User: The target is a cysteine hydrolase, and the binder is a 64-residue miniprotein.

Target sequence: MKKALIVIDVQNYFINEHTAHIPSRIAEYIGRNGSEYGAVLFTKFVNNEKSNFFLAHGWDKCTEPPETDIHPTLARLANNGNSHVFEKDTFSAFKNQRLVDVLRKKGINEIHLCGTDTEACVLSSAYDGFDLGFTVKVLTDLCGTMNGAEFQESAKKIIEWTFERPAANNARKTMP

Starting binder: SELYSDEELEDLPENDKKMGKLYKEVKEYFKENPEKKKEYEELYKYMKAMDYKKAKKYFDKVKS

Folding the sequences together gives this model.
Amino acid sequence: MKKALIVIDVQNYFINEHTAHIPSRIAEYIGRNGSEYGAVLFTKFVNNEKSNFFLAHGWDKCTEPPETDIHPTLARLANNGNSHVFEKDTFSAFKNQRLVDVLRKKGINEIHLCGTDTEACVLSSAYDGFDLGFTVKVLTDLCGTMNGAEFQESAKKIIEWTFERPAANNARKTMP
Amino acid sequence: SELYSDEELEDLPENDKKMGKLYKEVKEYFKENPEKKKEYEELYKYMKAMDYKKAKKYFDKVKS
């Protein structure tokens, strides 16, 4: 039990026609597989006037309820006594030091990522988790993006190439 | 993770499908009716609260 599941930003704001299926898929997955994890953790994007989204781009969405609320399907799981919710105003979940500290204290060395948006908060968290020394697996079937199929497929290609490489072809083993 | 029965877990995908279908229909309608900005803004409140019944009821009224 040295792995954790991190559910990234599955909140009301991030649900549209492209992501509406994600909350129930994640809930079903946790129901069937959650006992195999040493922790199941949730992140919550809460934008504010000091965030770089606001300062650099004038993007002022997802600042308060109901947009910031974790989707109702997952709220019951997030509020279970063993669950942790970690707020952030960044792309990467790992800019929240309390999240990193909890993972270290629990002896977690492998993280599984799911949630929204695939090409943004999920992908950035995958790279940061890797750089922090974790084994990283992105559960792409449990990831979605409000930006639609082209963004989802592009992000999925990057993820698979970067994190899911034991390919028979050595040309796919690119390291920095 | 044990807060949902097996029966409840089976119903979750259908609830998600309804909300997804509503988002798609709303997007298509207001693409063809961009002048109805105030109606879209009110509907958006219900959708972002994940209040399917209220959102659907209001959307049907807007379309009538």

Where does it sit?

Model: Its first helix lies along target residues I15 to S24, its N-terminal loop meets the target's T73 and R76, and its second helix and following loop reach the target's N12, E67 and P72. All structures and effects here are computed, with no binding measurements behind them. Each variant is compared with the parent, the best binder so far.

User: What do the binder substitutions Y23F and K48M do together?

Model: They are predicted to boost binding, and this variant becomes the parent. In helix 1, F23 loses tyrosine's hydrogen bond to the target's I15 backbone but still rests against I15, N16 and E17. In helix 2, M48 gives up lysine's side-chain hydrogen bonds, keeps its backbone bond to the target's N12, and packs against N12 and E67. Nonpolar groups may suit these surfaces, though neither substitution can be credited separately.

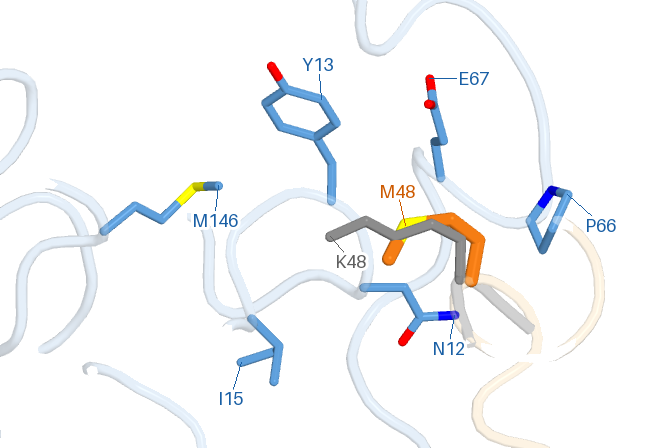
K48M near the target's N12, Y13 and E67, with the old side chain gray, the new one orange and target residues blue. Here and below, any dashes link polar atoms that lie close in one sampled model; the text follows the consensus of the predictions, so the two can differ.

User: What about E8V with L9V?

Model: The pair is strongly disfavored by the calculation, and its placement is uncertain. In the parent's first helix, E8 grazes the target's R76 and L9 leans on the target's E28. Valine's branching suits helices poorly, which may contribute.

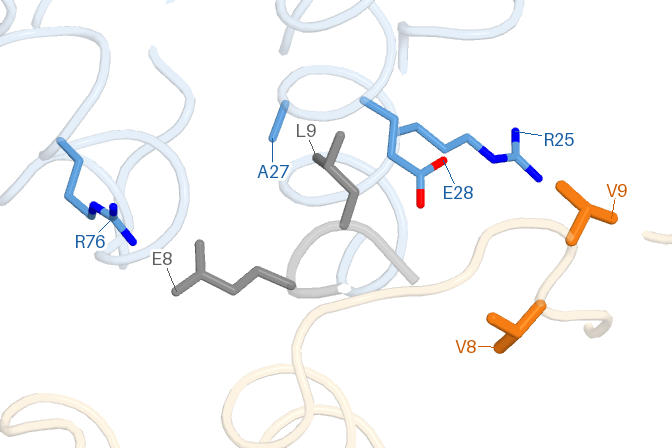
E8V and L9V overlaid on the parent's pose, near the target's E28 and R76.

User: And D16G?

Model: Computed binding goes down. This helix 1 aspartate hydrogen-bonds to the target's S24 and nestles against A20 and H21. Glycine, lacking a side chain, only brushes A20, so the lost polar fit probably matters.

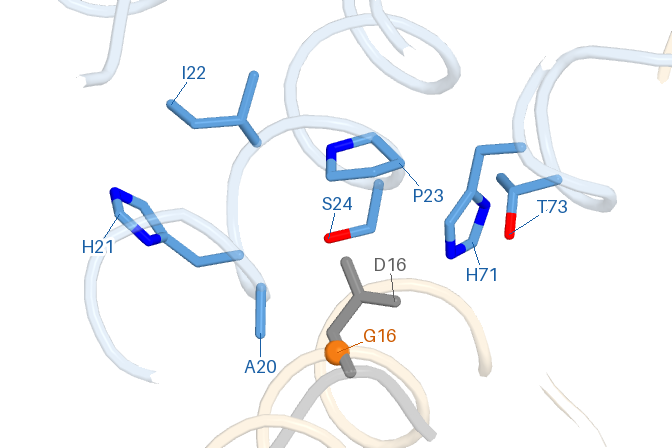
D16G beside the target's A20, H21 and S24.

User: How do L3T and K27E fare?

Model: Predicted binding is essentially unchanged, so the parent stays. In the N-terminal loop, T3 keeps a backbone bond to the target's R76 but loses leucine's packing against R76, L77 and N80. In helix 1, K27E removes a salt bridge to the target's E17. These contacts seem dispensable, unless the substitutions compensate for each other.

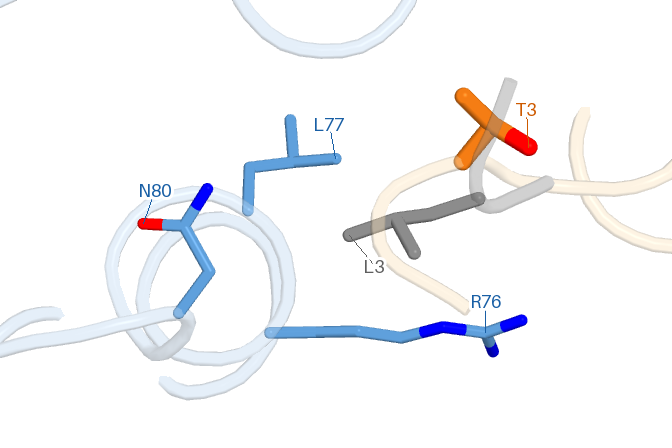
L3T near the target's R76, L77 and N80.

User: What happens with Y4S?

Model: It is expected to reduce affinity. The loop tyrosine lies against the target's R76 and hydrogen-bonds to the T73 backbone. Serine makes no lasting contact, presumably because its hydroxyl cannot reach as far.

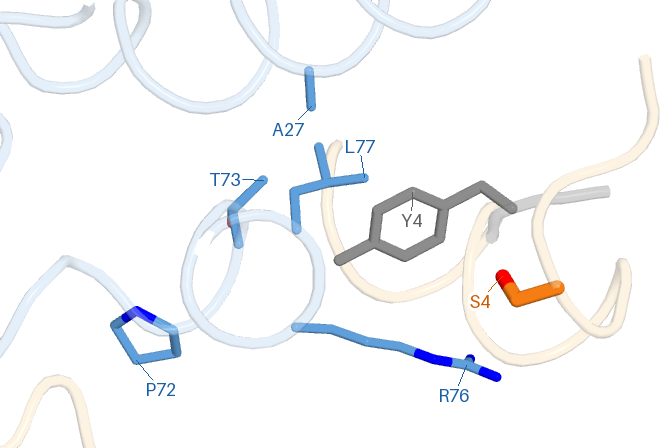
Y4S near the target's T73 and R76.

User: And E2N?

Model: This variant comes out ahead in the prediction and becomes the parent. Glutamate in the N-terminal loop scarcely meets the target's G31. Asparagine instead packs against the target's R76 and forms hydrogen bonds with R76 and the N79 backbone. Its amide can both donate and accept such bonds, which may help.

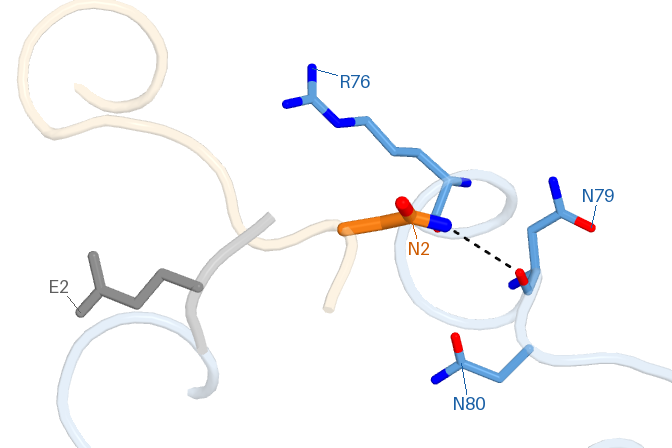
E2N near the target's R76 and N79, with the old binder overlaid on the new pose.

User: What does E8I do?

Model: It is predicted to diminish binding. In this parent, E8 forms a salt bridge with the target's R76, which uncharged isoleucine cannot replace. The binder's N2 also loses its hold on R76.

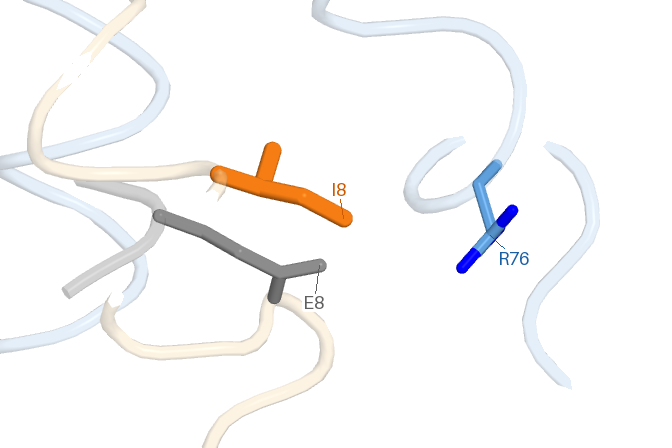
E8I beside the target's R76.

User: How about M48Q?

Model: Computed binding goes down sharply. Glutamine retains the backbone bond to the target's N12 and the contact with E67, but no longer packs against N12. The lengths are similar, so methionine's nonpolar character may be what counts.

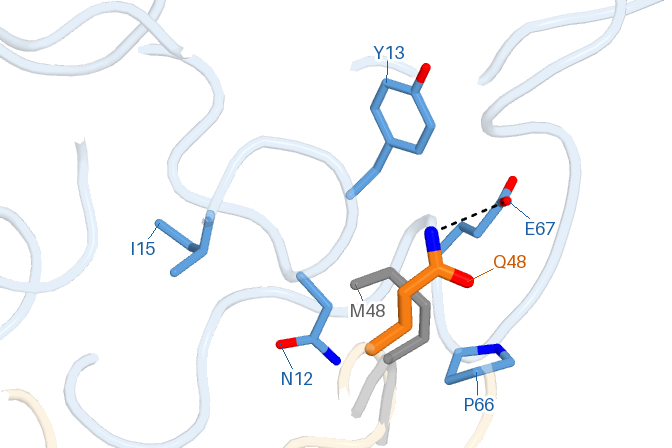
M48Q near the target's N12 and E67.

User: What is the effect of Y4D?

Model: The variant comes out far behind in the prediction. Short, charged aspartate loses tyrosine's hydrogen bond and its packing across the target's T73, R76 and L77. The nearby binder residue N2 lets go of R76 too.

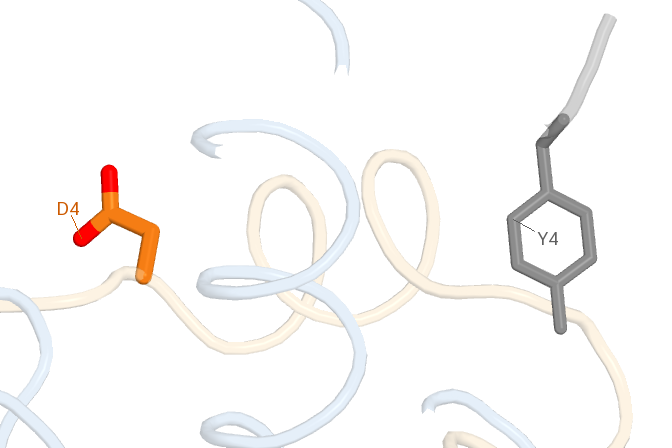
Y4D with the old binder overlaid on the new pose, and no target residue close enough to draw.

User: And Y4L?

Model: It is expected to reduce affinity greatly. Leucine merely skims the target's A27 and R76 and offers no hydroxyl to the T73 backbone. Together, the substitutions here suggest that hydrophobicity alone cannot replace tyrosine's long, hydroxyl-tipped ring.

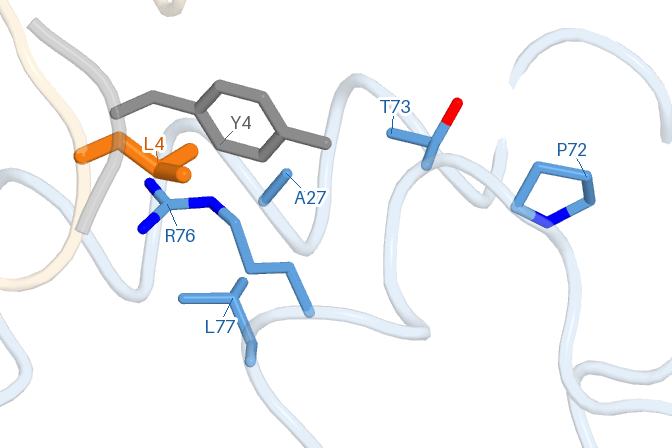
Y4L near the target's A27, T73 and R76.

User: What about L12N?

Model: The calculation heavily disfavors it. This helix 1 leucine sits against the target's S24 and T73. Asparagine finds no stable contact and the binder shifts, suggesting that nonpolar bulk here helps seat the helix.

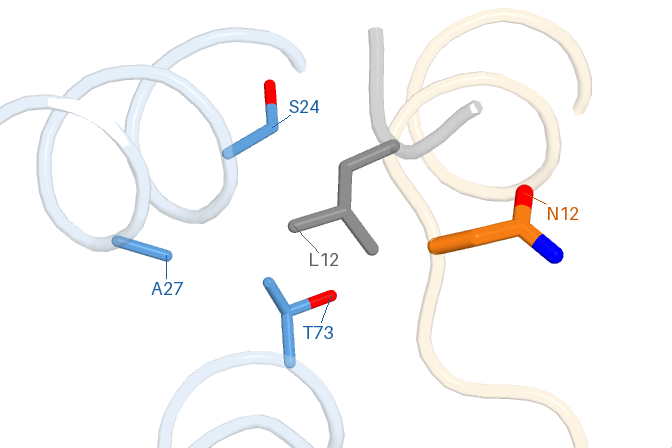
L12N near the target's S24 and T73.

User: How does K27R do?

Model: It is predicted to diminish binding substantially. Arginine preserves the salt bridge to the target's E17, yet the binder moves and its N2 leaves the target's R76. The local contacts do not explain so large a loss.

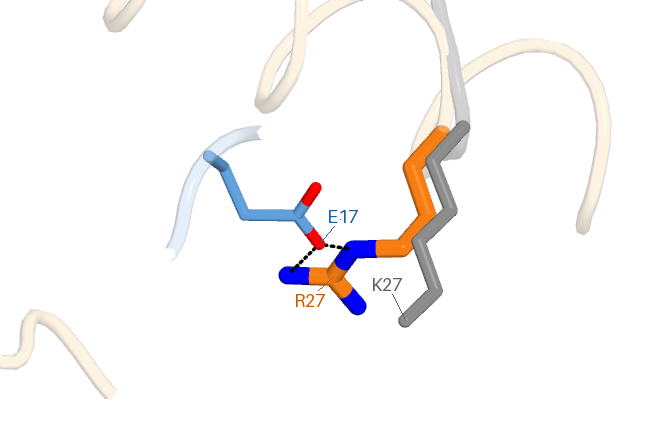
K27R beside the target's E17.

User: And M48N?

Model: It falls far behind in the prediction, with no reliable placement. Asparagine is shorter and more polar than methionine, and may be unable to reproduce its packing against the target's N12 and E67.

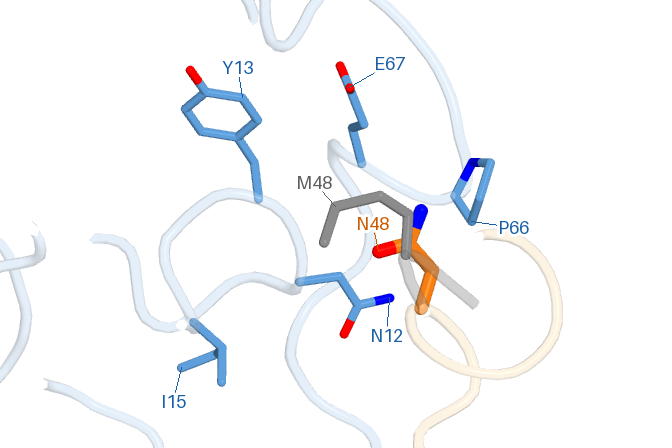
M48N near the target's N12 and E67.

User: What do E8W and D16S do together?

Model: Computed binding goes down steeply. W8 trades the salt bridge with the target's R76 for packing against A27 and T73. S16 still hydrogen-bonds to the target's S24, but loses the bond to its backbone and the contacts with A20 and H21. Either substitution could be responsible.

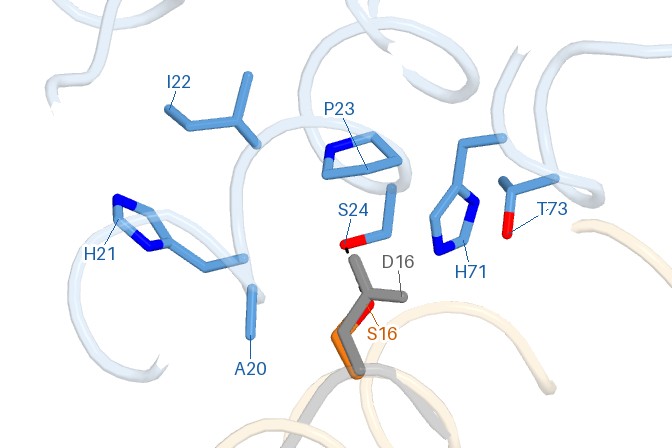
D16S beside the target's A20, H21 and S24.

User: What about A49M with M50L?

Model: This pair is disfavored by the calculation. At the end of helix 2, M49 packs against the target's P66, which alanine hardly reaches. In the following loop, L50 keeps contact with the target's N12, H71 and P72 but loses I15. Leucine's shorter reach may matter, though the effects are not separated.

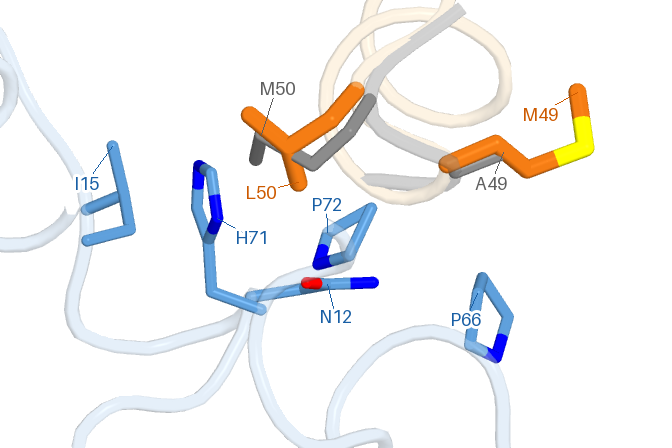
A49M and M50L near the target's I15, P66, H71 and P72.

User: And M50A alone?

Model: Affinity is expected to drop. Methionine spans the target's N12, I15, H71 and P72, whereas alanine touches only P72. A long, flexible side chain seems to fill this hollow better.

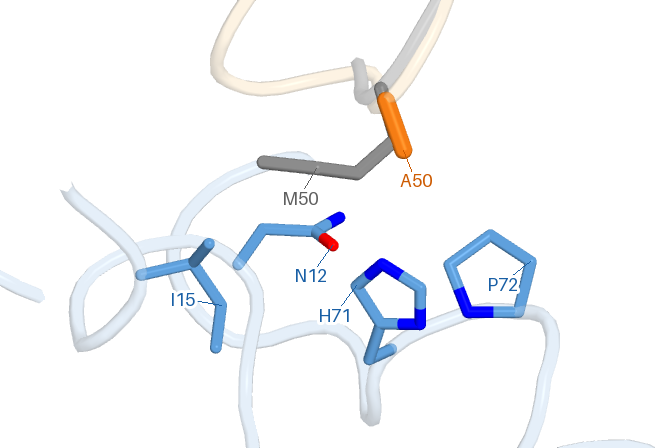
M50A near the target's N12, I15, H71 and P72.

User: What happens with K27F?

Model: The variant comes out well behind in the prediction, and its pose is doubtful. Phenylalanine cannot pair with the target's E17, but the glutamate variant loses that bridge with little effect. Bulk may be the problem, which would also fit arginine's result.

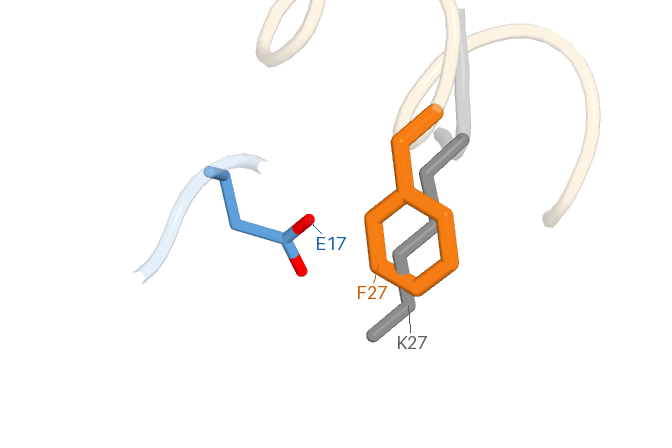
K27F overlaid on the parent's pose, beside the target's E17.

User: How do D16Y and A49D fare?

Model: They are predicted to diminish binding severely, leaving no trustworthy pose. Tyrosine may crowd the space by the target's A20, H21 and S24, while D49 would put a charge near the target's nonpolar P66. Their separate roles are unknown.

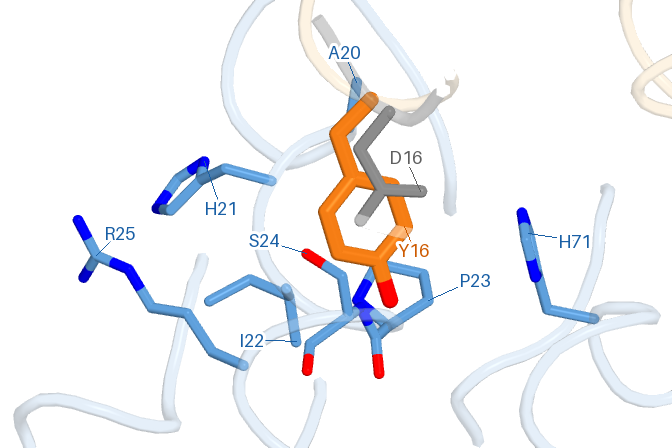
D16Y overlaid on the parent's pose, near the target's A20, H21 and S24.

User: And P13K?

Model: It is expected to enhance affinity and is kept. Proline in helix 1 only grazes the target's S24, while lysine forms a salt bridge with E28, and the binder's L9 gains contact with the target's A27. Removing proline may also steady the helix. The binder's N2 loses its R76 contacts even here, so they appear nonessential.

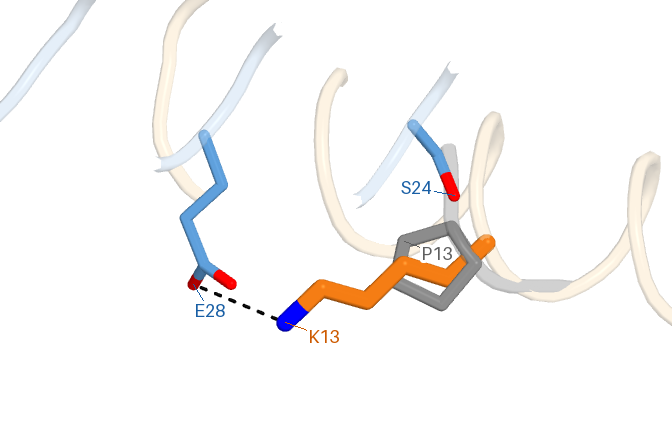
P13K near the target's S24 and E28.

User: Which design is best overall?

Model: The one carrying E2N, P13K, Y23F and K48M. It comes out far ahead of the start in the prediction, with a confidently modelled interface.

Final binder: SNLYSDEELEDLKENDKKMGKLFKEVKEYFKENPEKKKEYEELYKYMMAMDYKKAKKYFDKVKS

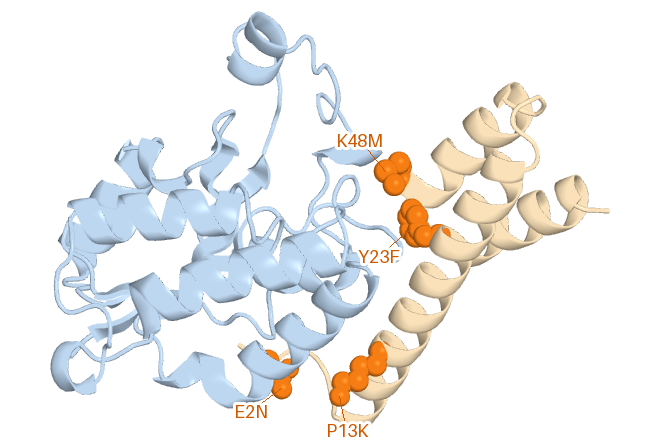
The final complex, with the target pale blue, the binder pale orange and side chains that differ from the start as orange spheres.

User: What does this target want from a binder?

Model: The predictions favor tyrosine at binder position 4 against the target's T73 and R76, leucine at 12 against T73, and aspartate at 16 hydrogen-bonding to S24. They favor long, nonpolar methionines at 48, against the target's N12 and E67, and at 50, among N12, I15, H71 and P72. Lysine at 13 suits the target's E28, and glutamate at 8 is preferred near R76. Asparagine at 2 is favored, though its contacts vary. Phenylalanine at 23 fits against the target's I15 to E17, but is assessed only alongside K48M.

The calculation disfavors shrinking binder residues 4, 16 or 50, placing amides at 12 or 48, and putting bulky arginine or phenylalanine at 27.